# Nanobody changes against a bacterial dihydrofolate reductase

Target, a bacterial dihydrofolate reductase: MIGLIVARSKNNVIGKNGNIPWKIKGEQKQFRELTTGNVVIMGRKSYEEIGHPLPNRMNIVVSTTTEYQGDNLVSVKSLEDALLLAKGRDVYISGGYGLFKEALQIVDKMYITEVDLNIEDGDTFFPEFDINDFEVLIGETLGEEVKYTRTFYVRKNELSRFWI

Starting nanobody: QVQLVESGGGLVQAGGSLRLSCAASESISRFYLVGWFRQAPGPEREFVATITISDGNPYYRNSVKGRFTISRDNAKNTVYLQMNNMKPEDTAVYYCAAAPGRLSPYEGDYDYWGQGTQVTVSS

Here is the predicted structure of the unmutated complex.
Amino acid sequence: MIGLIVARSKNNVIGKNGNIPWKIKGEQKQFRELTTGNVVIMGRKSYEEIGHPLPNRMNIVVSTTTEYQGDNLVSVKSLEDALLLAKGRDVYISGGYGLFKEALQIVDKMYITEVDLNIEDGDTFFPEFDINDFEVLIGETLGEEVKYTRTFYVRKNELSRFWI
Amino acid sequence: QVQLVESGGGLVQAGGSLRLSCAASESISRFYLVGWFRQAPGPEREFVATITISDGNPYYRNSVKGRFTISRDNAKNTVYLQMNNMKPEDTAVYYCAAAPGRLSPYEGDYDYWGQGTQVTVSS
Repeated sequence: MIGLIVARSKNNVIGKNGNIPWKIKGEQKQFRELTTGNVVIMGRKSYEEIGHPLPNRMNIVVSTTTEYQGDNLVSVKSLEDALLLAKGRDVYISGGYGLFKEALQIVDKMYITEVDLNIEDGDTFFPEFDINDFEVLIGETLGEEVKYTRTFYVRKNELSRFWI
Repeated sequence: QVQLVESGGGLVQAGGSLRLSCAASESISRFYLVGWFRQAPGPEREFVATITISDGNPYYRNSVKGRFTISRDNAKNTVYLQMNNMKPEDTAVYYCAAAPGRLSPYEGDYDYWGQGTQVTVSS
């Protein structure tokens, strides 16, 4: 299974000046629960922002410039190589923009947190995709100061497309 | 052999409410998901809502979000679907289904099914 995990604003922002432009208590719980025991694929910039491999999961960093190696940490030069290395496992692509853009063509599932904010001067946006390629499940709206809704996208198979 | 029995179906006027119940013959804690599908004439079964049994997190089809509420009572081995502000488009046979696996809107991932209960919304 090839998955993608992202949080975005109402105006489709995922980053501003190399940072996530909101803070939500407990936002990382879903990410941890989904990725623990599985594979996380991230770009070099995303990995360097974290600064260490995430524990209890395989970390694959896609980088053409810097090599990484360690316990549960490896680097590869492309998303295709990352997916080959993780063949037969559940994988979660966690960003950034370049990997999301590539992944949108091949992901089976997307876990998108819809943050109820409009972000002025955002500089990084989630790539466009055809929502009609997916079935969408809507979770509850959560949060106190910042509201957010968990959404779950599952790619339609050929048979499902013929029934709409 | 798990059995799921739906109840609470019937005739309701548009804008009205119904509450469906799904009683399981065994503890629902054995399942990852219990949810609801519906079938109108023509199309295959359509996902309506599902709930993760361990933590009670609900998920909905977009067209019912805000009108329908799924909940569970582990002590009674029962899952409920509260349907409010009902529309003629909600007319269908409603099926309860249970899955051992991961979050899914697809009927093929649900291993256990009830016999269905008819819901009819008059205009």

The site centres on target strand residues Glu135 to Ile138, Phe152 and Val154, plus loop residues Gly139 and Glu140. The nanobody meets it with CDR2, CDR3 and nearby framework. Numbering is sequential along each chain, not by an antibody scheme.

Every structure and binding outcome here is computed, not measured. Each trial changes nanobody residues in the incumbent, the best design so far, and only improvements are carried forward.

## 1. Positions 59, 103 and 106

Changing tyrosine 59 to leucine, leucine 103 to phenylalanine and tyrosine 106 to histidine is predicted to diminish binding sharply. No reliable pose emerges. In the incumbent, Tyr59 (CDR2) lies against target Leu137 and Gly139, Leu103 (CDR3) against Leu137 and Phe152, and Tyr106 (CDR3) against Glu135 and Val154. Any of these fits may be disrupted.

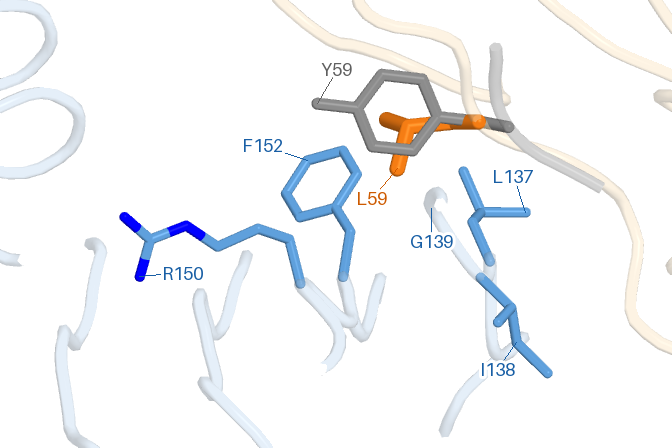
Tyrosine 59 to leucine near Leu137, Gly139 and Phe152, with the old side chain gray, the new one orange and target residues blue. Throughout, dashed lines are the polar contacts of just the one model drawn; the text counts only contacts that most of the models share.

## 2. Positions 59 and 104

With tyrosine 59 to arginine and serine 104 to arginine, predicted affinity is much lower. The complex cannot be modelled confidently. Ser104 in CDR3 only grazes target Leu137 and Phe152, and long, charged side chains may suit neither position beside this hydrophobic patch.

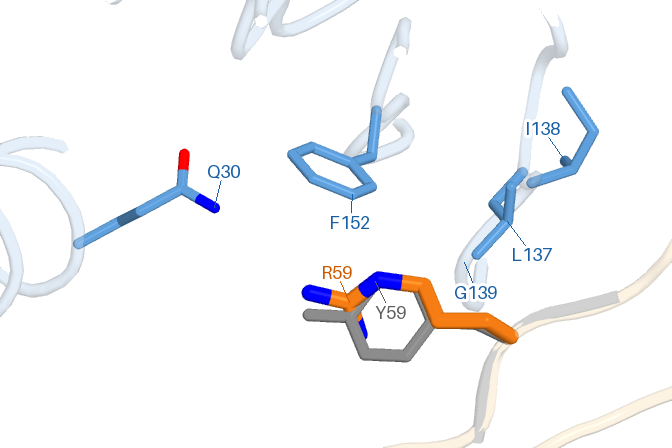
Tyrosine 59 to arginine, overlaid on the incumbent's pose near target Leu137 and Gly139.

## 3. Positions 58, 102 and 105

Proline 58 to tyrosine, arginine 102 to valine and proline 105 to valine together underperform heavily in silico. The pose becomes uncertain. Pro58 (CDR2) rests on target Glu140, and Pro105 (CDR3) on Leu137 and Val154. Arg102 (CDR3) forms a salt bridge with target Asp90, which valine cannot reproduce.

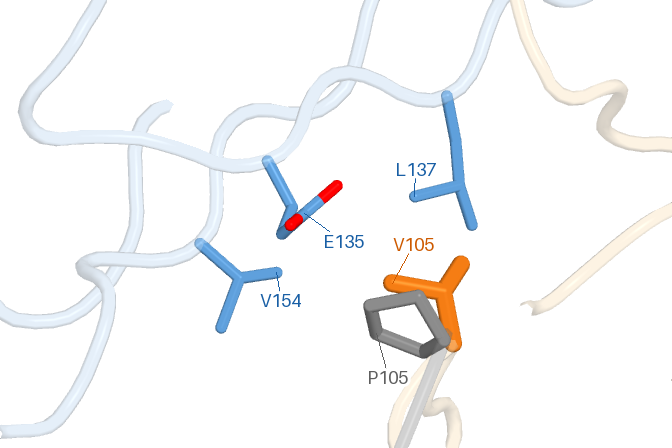
Proline 105 to valine, overlaid on the incumbent's pose near target Glu135, Leu137 and Val154.

## 4. Position 59

Tyrosine 59 to histidine alone comes out far behind in the prediction. No dependable pose remains. Histidine's smaller, more polar ring probably covers target Leu137 and Gly139 less well, suggesting that Tyr59 is an anchor.

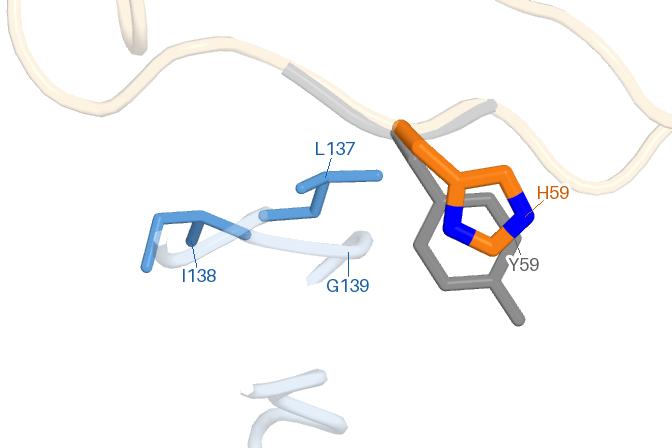
Tyrosine 59 to histidine, overlaid on the incumbent's pose near target Leu137, Ile138 and Gly139.

## 5. Positions 102 and 106

The variant with arginine 102 to leucine and tyrosine 106 to isoleucine is expected to be a much weaker binder. Its placement is unresolved. Leucine cannot pair with target Asp90, while isoleucine lacks both the ring and the hydroxyl of Tyr106, which hydrogen-bonds to the backbone of target Val154 and Arg155.

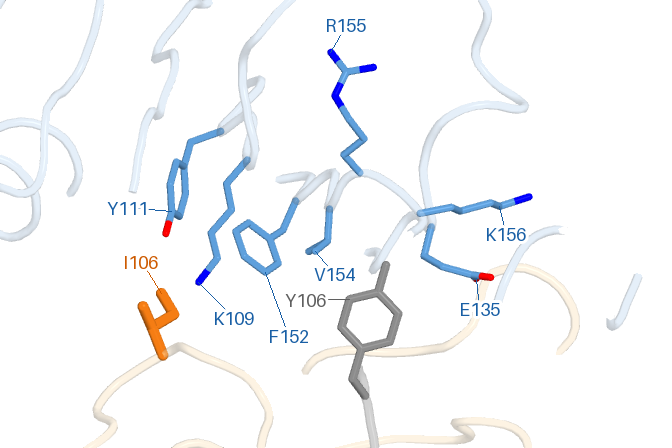
Tyrosine 106 to isoleucine, overlaid on the incumbent's pose near target Glu135, Val154 and Arg155.

## 6. Position 107

Glutamate 107 to proline is predicted to boost binding, and the variant becomes the incumbent. Glu107 in CDR3 has no stable target contact, whereas proline brushes target Ser160. So light a touch explains little, but proline may stiffen the loop beside Tyr106, which now also reaches Ser160.

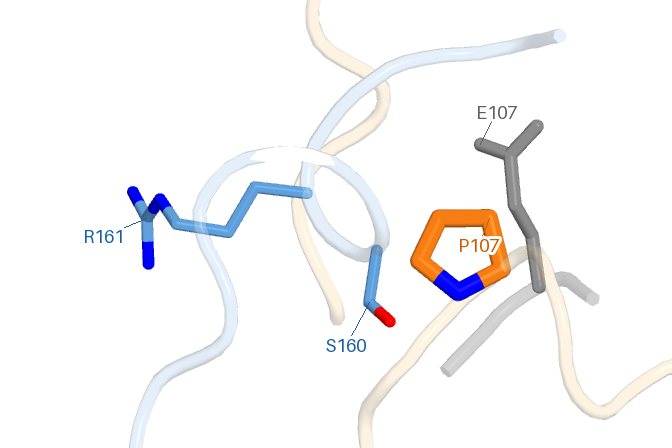
Glutamate 107 to proline near target Ser160 and Arg161.

## 7. Positions 58 and 103

Predicted affinity is far lower with proline 58 to glutamate and leucine 103 to proline. Glu58 still lies against target Glu140, bringing two negative charges together. Pro103 keeps target Phe152 but loses Leu137. Repulsion and reduced hydrophobic cover may both contribute.

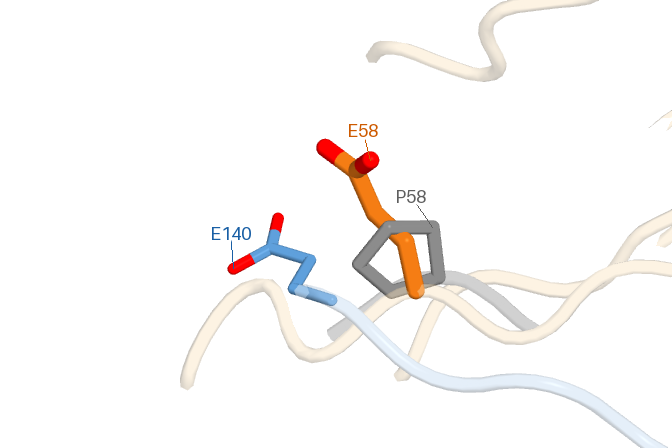
Proline 58 to glutamate beside target Glu140.

## 8. Positions 102, 103 and 106

Arginine 102 to valine, leucine 103 to tyrosine and tyrosine 106 to histidine come out well behind in the prediction, by a large margin. No trustworthy pose is found. The changes remove the partner of target Asp90, add bulk at Leu137 and Phe152, and shrink the ring on Val154. Their effects cannot be separated.

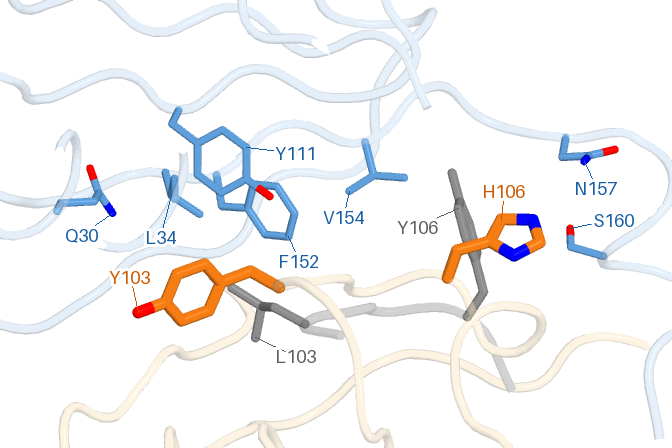
Tyrosine 106 to histidine and leucine 103 to tyrosine, with target Phe152, Val154 and Ser160.

## 9. Positions 102 and 107

Combining arginine 102 to glycine with proline 107 to glutamate is predicted to diminish binding greatly. The pose is no longer reliable. This variant differs from the starting nanobody, which does dock, only by Gly102. That implicates the loss of arginine, perhaps through its salt bridge to target Asp90 or through glycine's added flexibility.

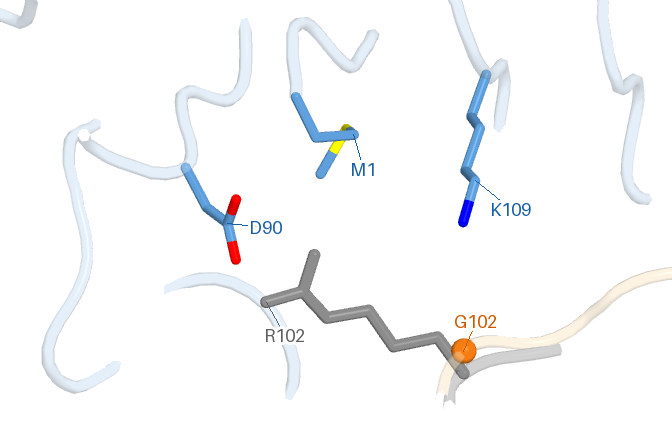
Arginine 102 to glycine near target Asp90 and Lys109.

## 10. Positions 58, 102 and 105

A design with proline 58 to threonine, arginine 102 to histidine and proline 105 to glutamine strongly underperforms in silico. Its binding mode is uncertain. Histidine, shorter and mostly neutral, is a poorer partner for target Asp90, and glutamine puts a polar group where proline meets target Leu137 and Val154.

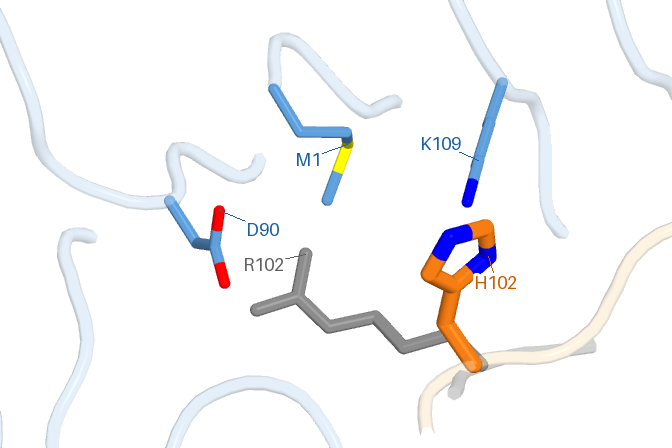
Arginine 102 to histidine, overlaid on the incumbent's pose near target Asp90 and Lys109.

## 11. Positions 59 and 106

Tyrosine 59 to valine plus tyrosine 106 to methionine is expected to give a far weaker binder. No convincing pose results. Both replacements are hydrophobic, but they may not match the flat rings lying on target Leu137 and Val154.

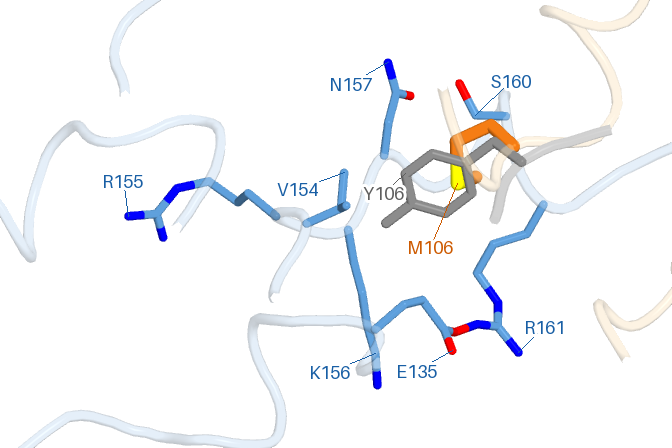
Tyrosine 106 to methionine, overlaid on the incumbent's pose near target Glu135, Val154 and Ser160.

## 12. Position 104

After serine 104 to isoleucine, predicted affinity is much lower. The nanobody cannot be placed with confidence. Serine's faint contacts with target Leu137 and Phe152 do not explain this; a bulky, branched side chain may crowd the interface or distort CDR3.

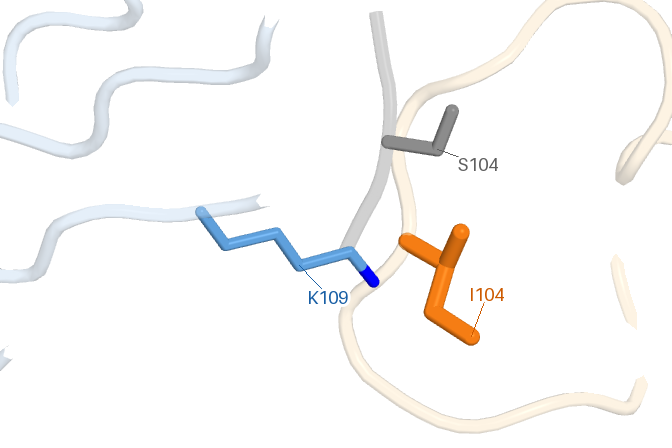
Serine 104 to isoleucine, overlaid on the incumbent's pose near target Lys109.

## 13. Positions 59, 105 and 106

Tyrosine 59 to phenylalanine, proline 105 to asparagine and tyrosine 106 to phenylalanine come out far behind in the prediction. There is no dependable pose. Both aromatic positions lose their hydroxyls, and a more flexible, polar residue replaces the proline on target Leu137 and Val154. No single change can be blamed.

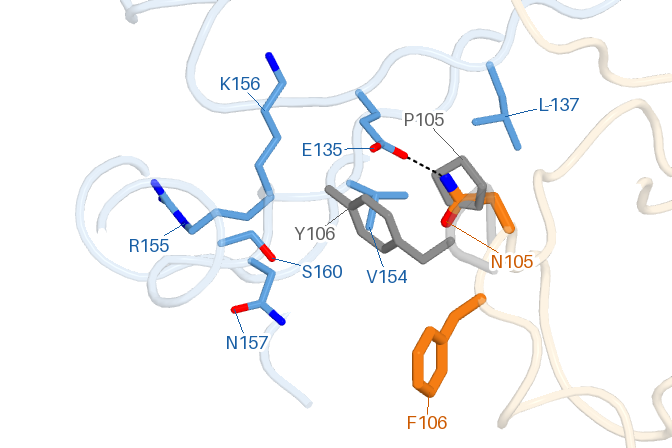
Tyrosine 106 to phenylalanine and proline 105 to asparagine near target Glu135, Leu137 and Val154.

## 14. Positions 58, 100 and 106

With proline 58 to lysine, proline 100 to leucine and tyrosine 106 to phenylalanine, the design outperforms the incumbent in silico and replaces it. Lys58 stays against target Glu140 and may benefit from the opposite charge, though no salt bridge appears. Position 100 in CDR3 has no lasting target contact before or after. Phe106 still meets target Glu135, Val154 and Ser160 but loses the backbone hydrogen bonds.

The gain cannot be assigned to one change. However, those bonds appear dispensable here, which points to position 59 or 105 in trial 13.

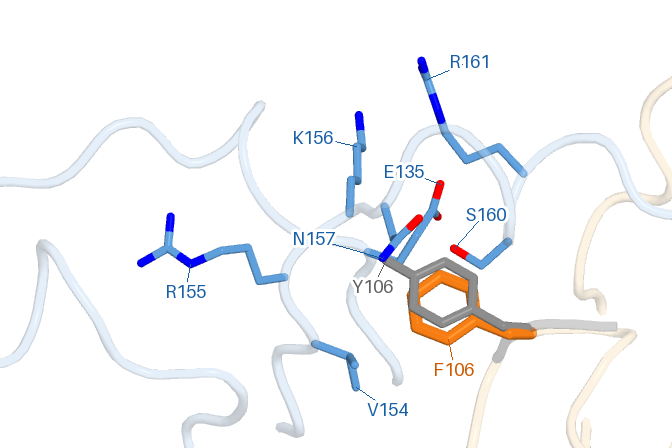
Tyrosine 106 to phenylalanine near target Glu135, Val154, Arg155 and Ser160.

## 15. Positions 103 and 104

Leucine 103 to glutamine with serine 104 to glutamate is predicted to diminish binding severely. The pose shifts, and Gln103 holds neither target Leu137 nor Phe152. Glu104 gains a salt bridge to target Lys109, a hydrogen bond to Tyr111 and contacts with Leu34 and Phe152. Nanobody Tyr59 reaches target Arg150, while Pro105 slides from Glu135 and Val154 onto Phe152. The new contacts apparently cannot repay the lost hydrophobic fit.

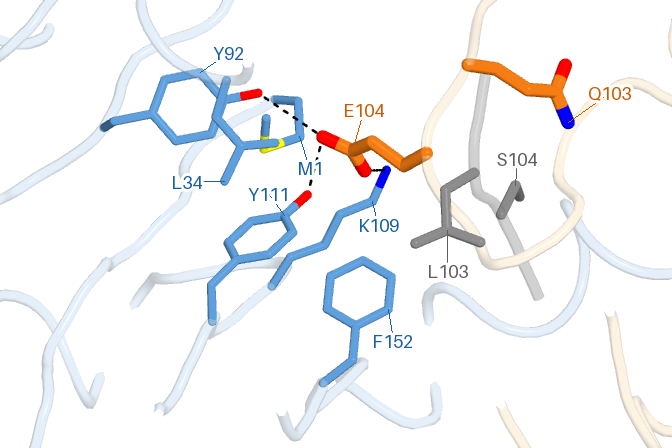
Serine 104 to glutamate and leucine 103 to glutamine, with the old nanobody overlaid on the new pose near target Lys109, Tyr111 and Phe152.

## 16. Position 103

Leucine 103 to tryptophan is expected to make a much weaker binder. No reliable pose survives. The indole is probably too large for the space leucine fills against target Leu137 and Phe152, so hydrophobicity alone seems insufficient.

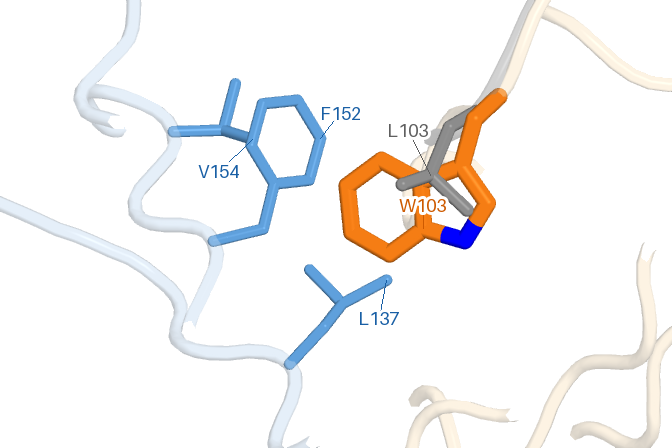
Leucine 103 to tryptophan, overlaid on the incumbent's pose near target Leu137, Phe152 and Val154.

## 17. Positions 52 and 108

Predicted affinity is higher with threonine 52 to isoleucine and glycine 108 to serine, and both are kept. Neither residue at CDR2 position 52 steadily contacts the target. In CDR3, Ser108 skims target Ser160, where glycine has no stable contact. These contacts hardly explain the gain; either change might steady its loop.

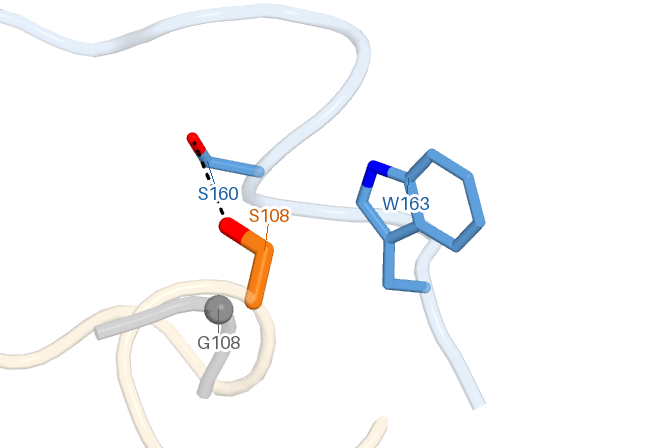
Glycine 108 to serine near target Ser160 and Trp163.

## The final design

The best design overall comes from trial 17: QVQLVESGGGLVQAGGSLRLSCAASESISRFYLVGWFRQAPGPEREFVATIIISDGNKYYRNSVKGRFTISRDNAKNTVYLQMNNMKPEDTAVYYCAAALGRLSPFPSDYDYWGQGTQVTVSS

It carries Ile52, Lys58, Leu100, Phe106, Pro107 and Ser108. Its interface is confidently modelled, and it is expected to be a much stronger binder than the starting nanobody.

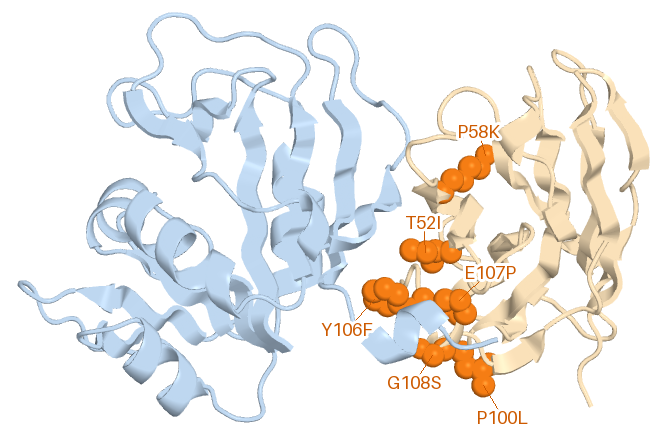
The final complex, with the target pale blue, the nanobody pale orange and side chains that differ from the start as orange spheres.

## What the target wants

The predictions favor a close hydrophobic fit around target Leu137, Phe152 and Val154. The nanobody supplies it with tyrosine at 59, leucine at 103, proline at 105 and tyrosine or phenylalanine at 106, although Pro105 is never changed alone. The framework adds Phe47 on target Leu137, Lys65 against Ile138, and a backbone hydrogen bond from Tyr60 to Ile138.

At the edges, the predictions favor a small serine at 104 and proline at 107, and they accommodate lysine at 58 beside target Glu140. Arg102 appears worth keeping, since every variant lacking it fares much worse. Its salt bridge to target Asp90 is absent from the final model, however, so its role remains uncertain.

The predictions argue against histidine at 59, tryptophan at 103 and isoleucine at 104. Combined changes also caution against an acidic residue beside target Glu140, and against trading the central hydrophobic contacts for polar ones.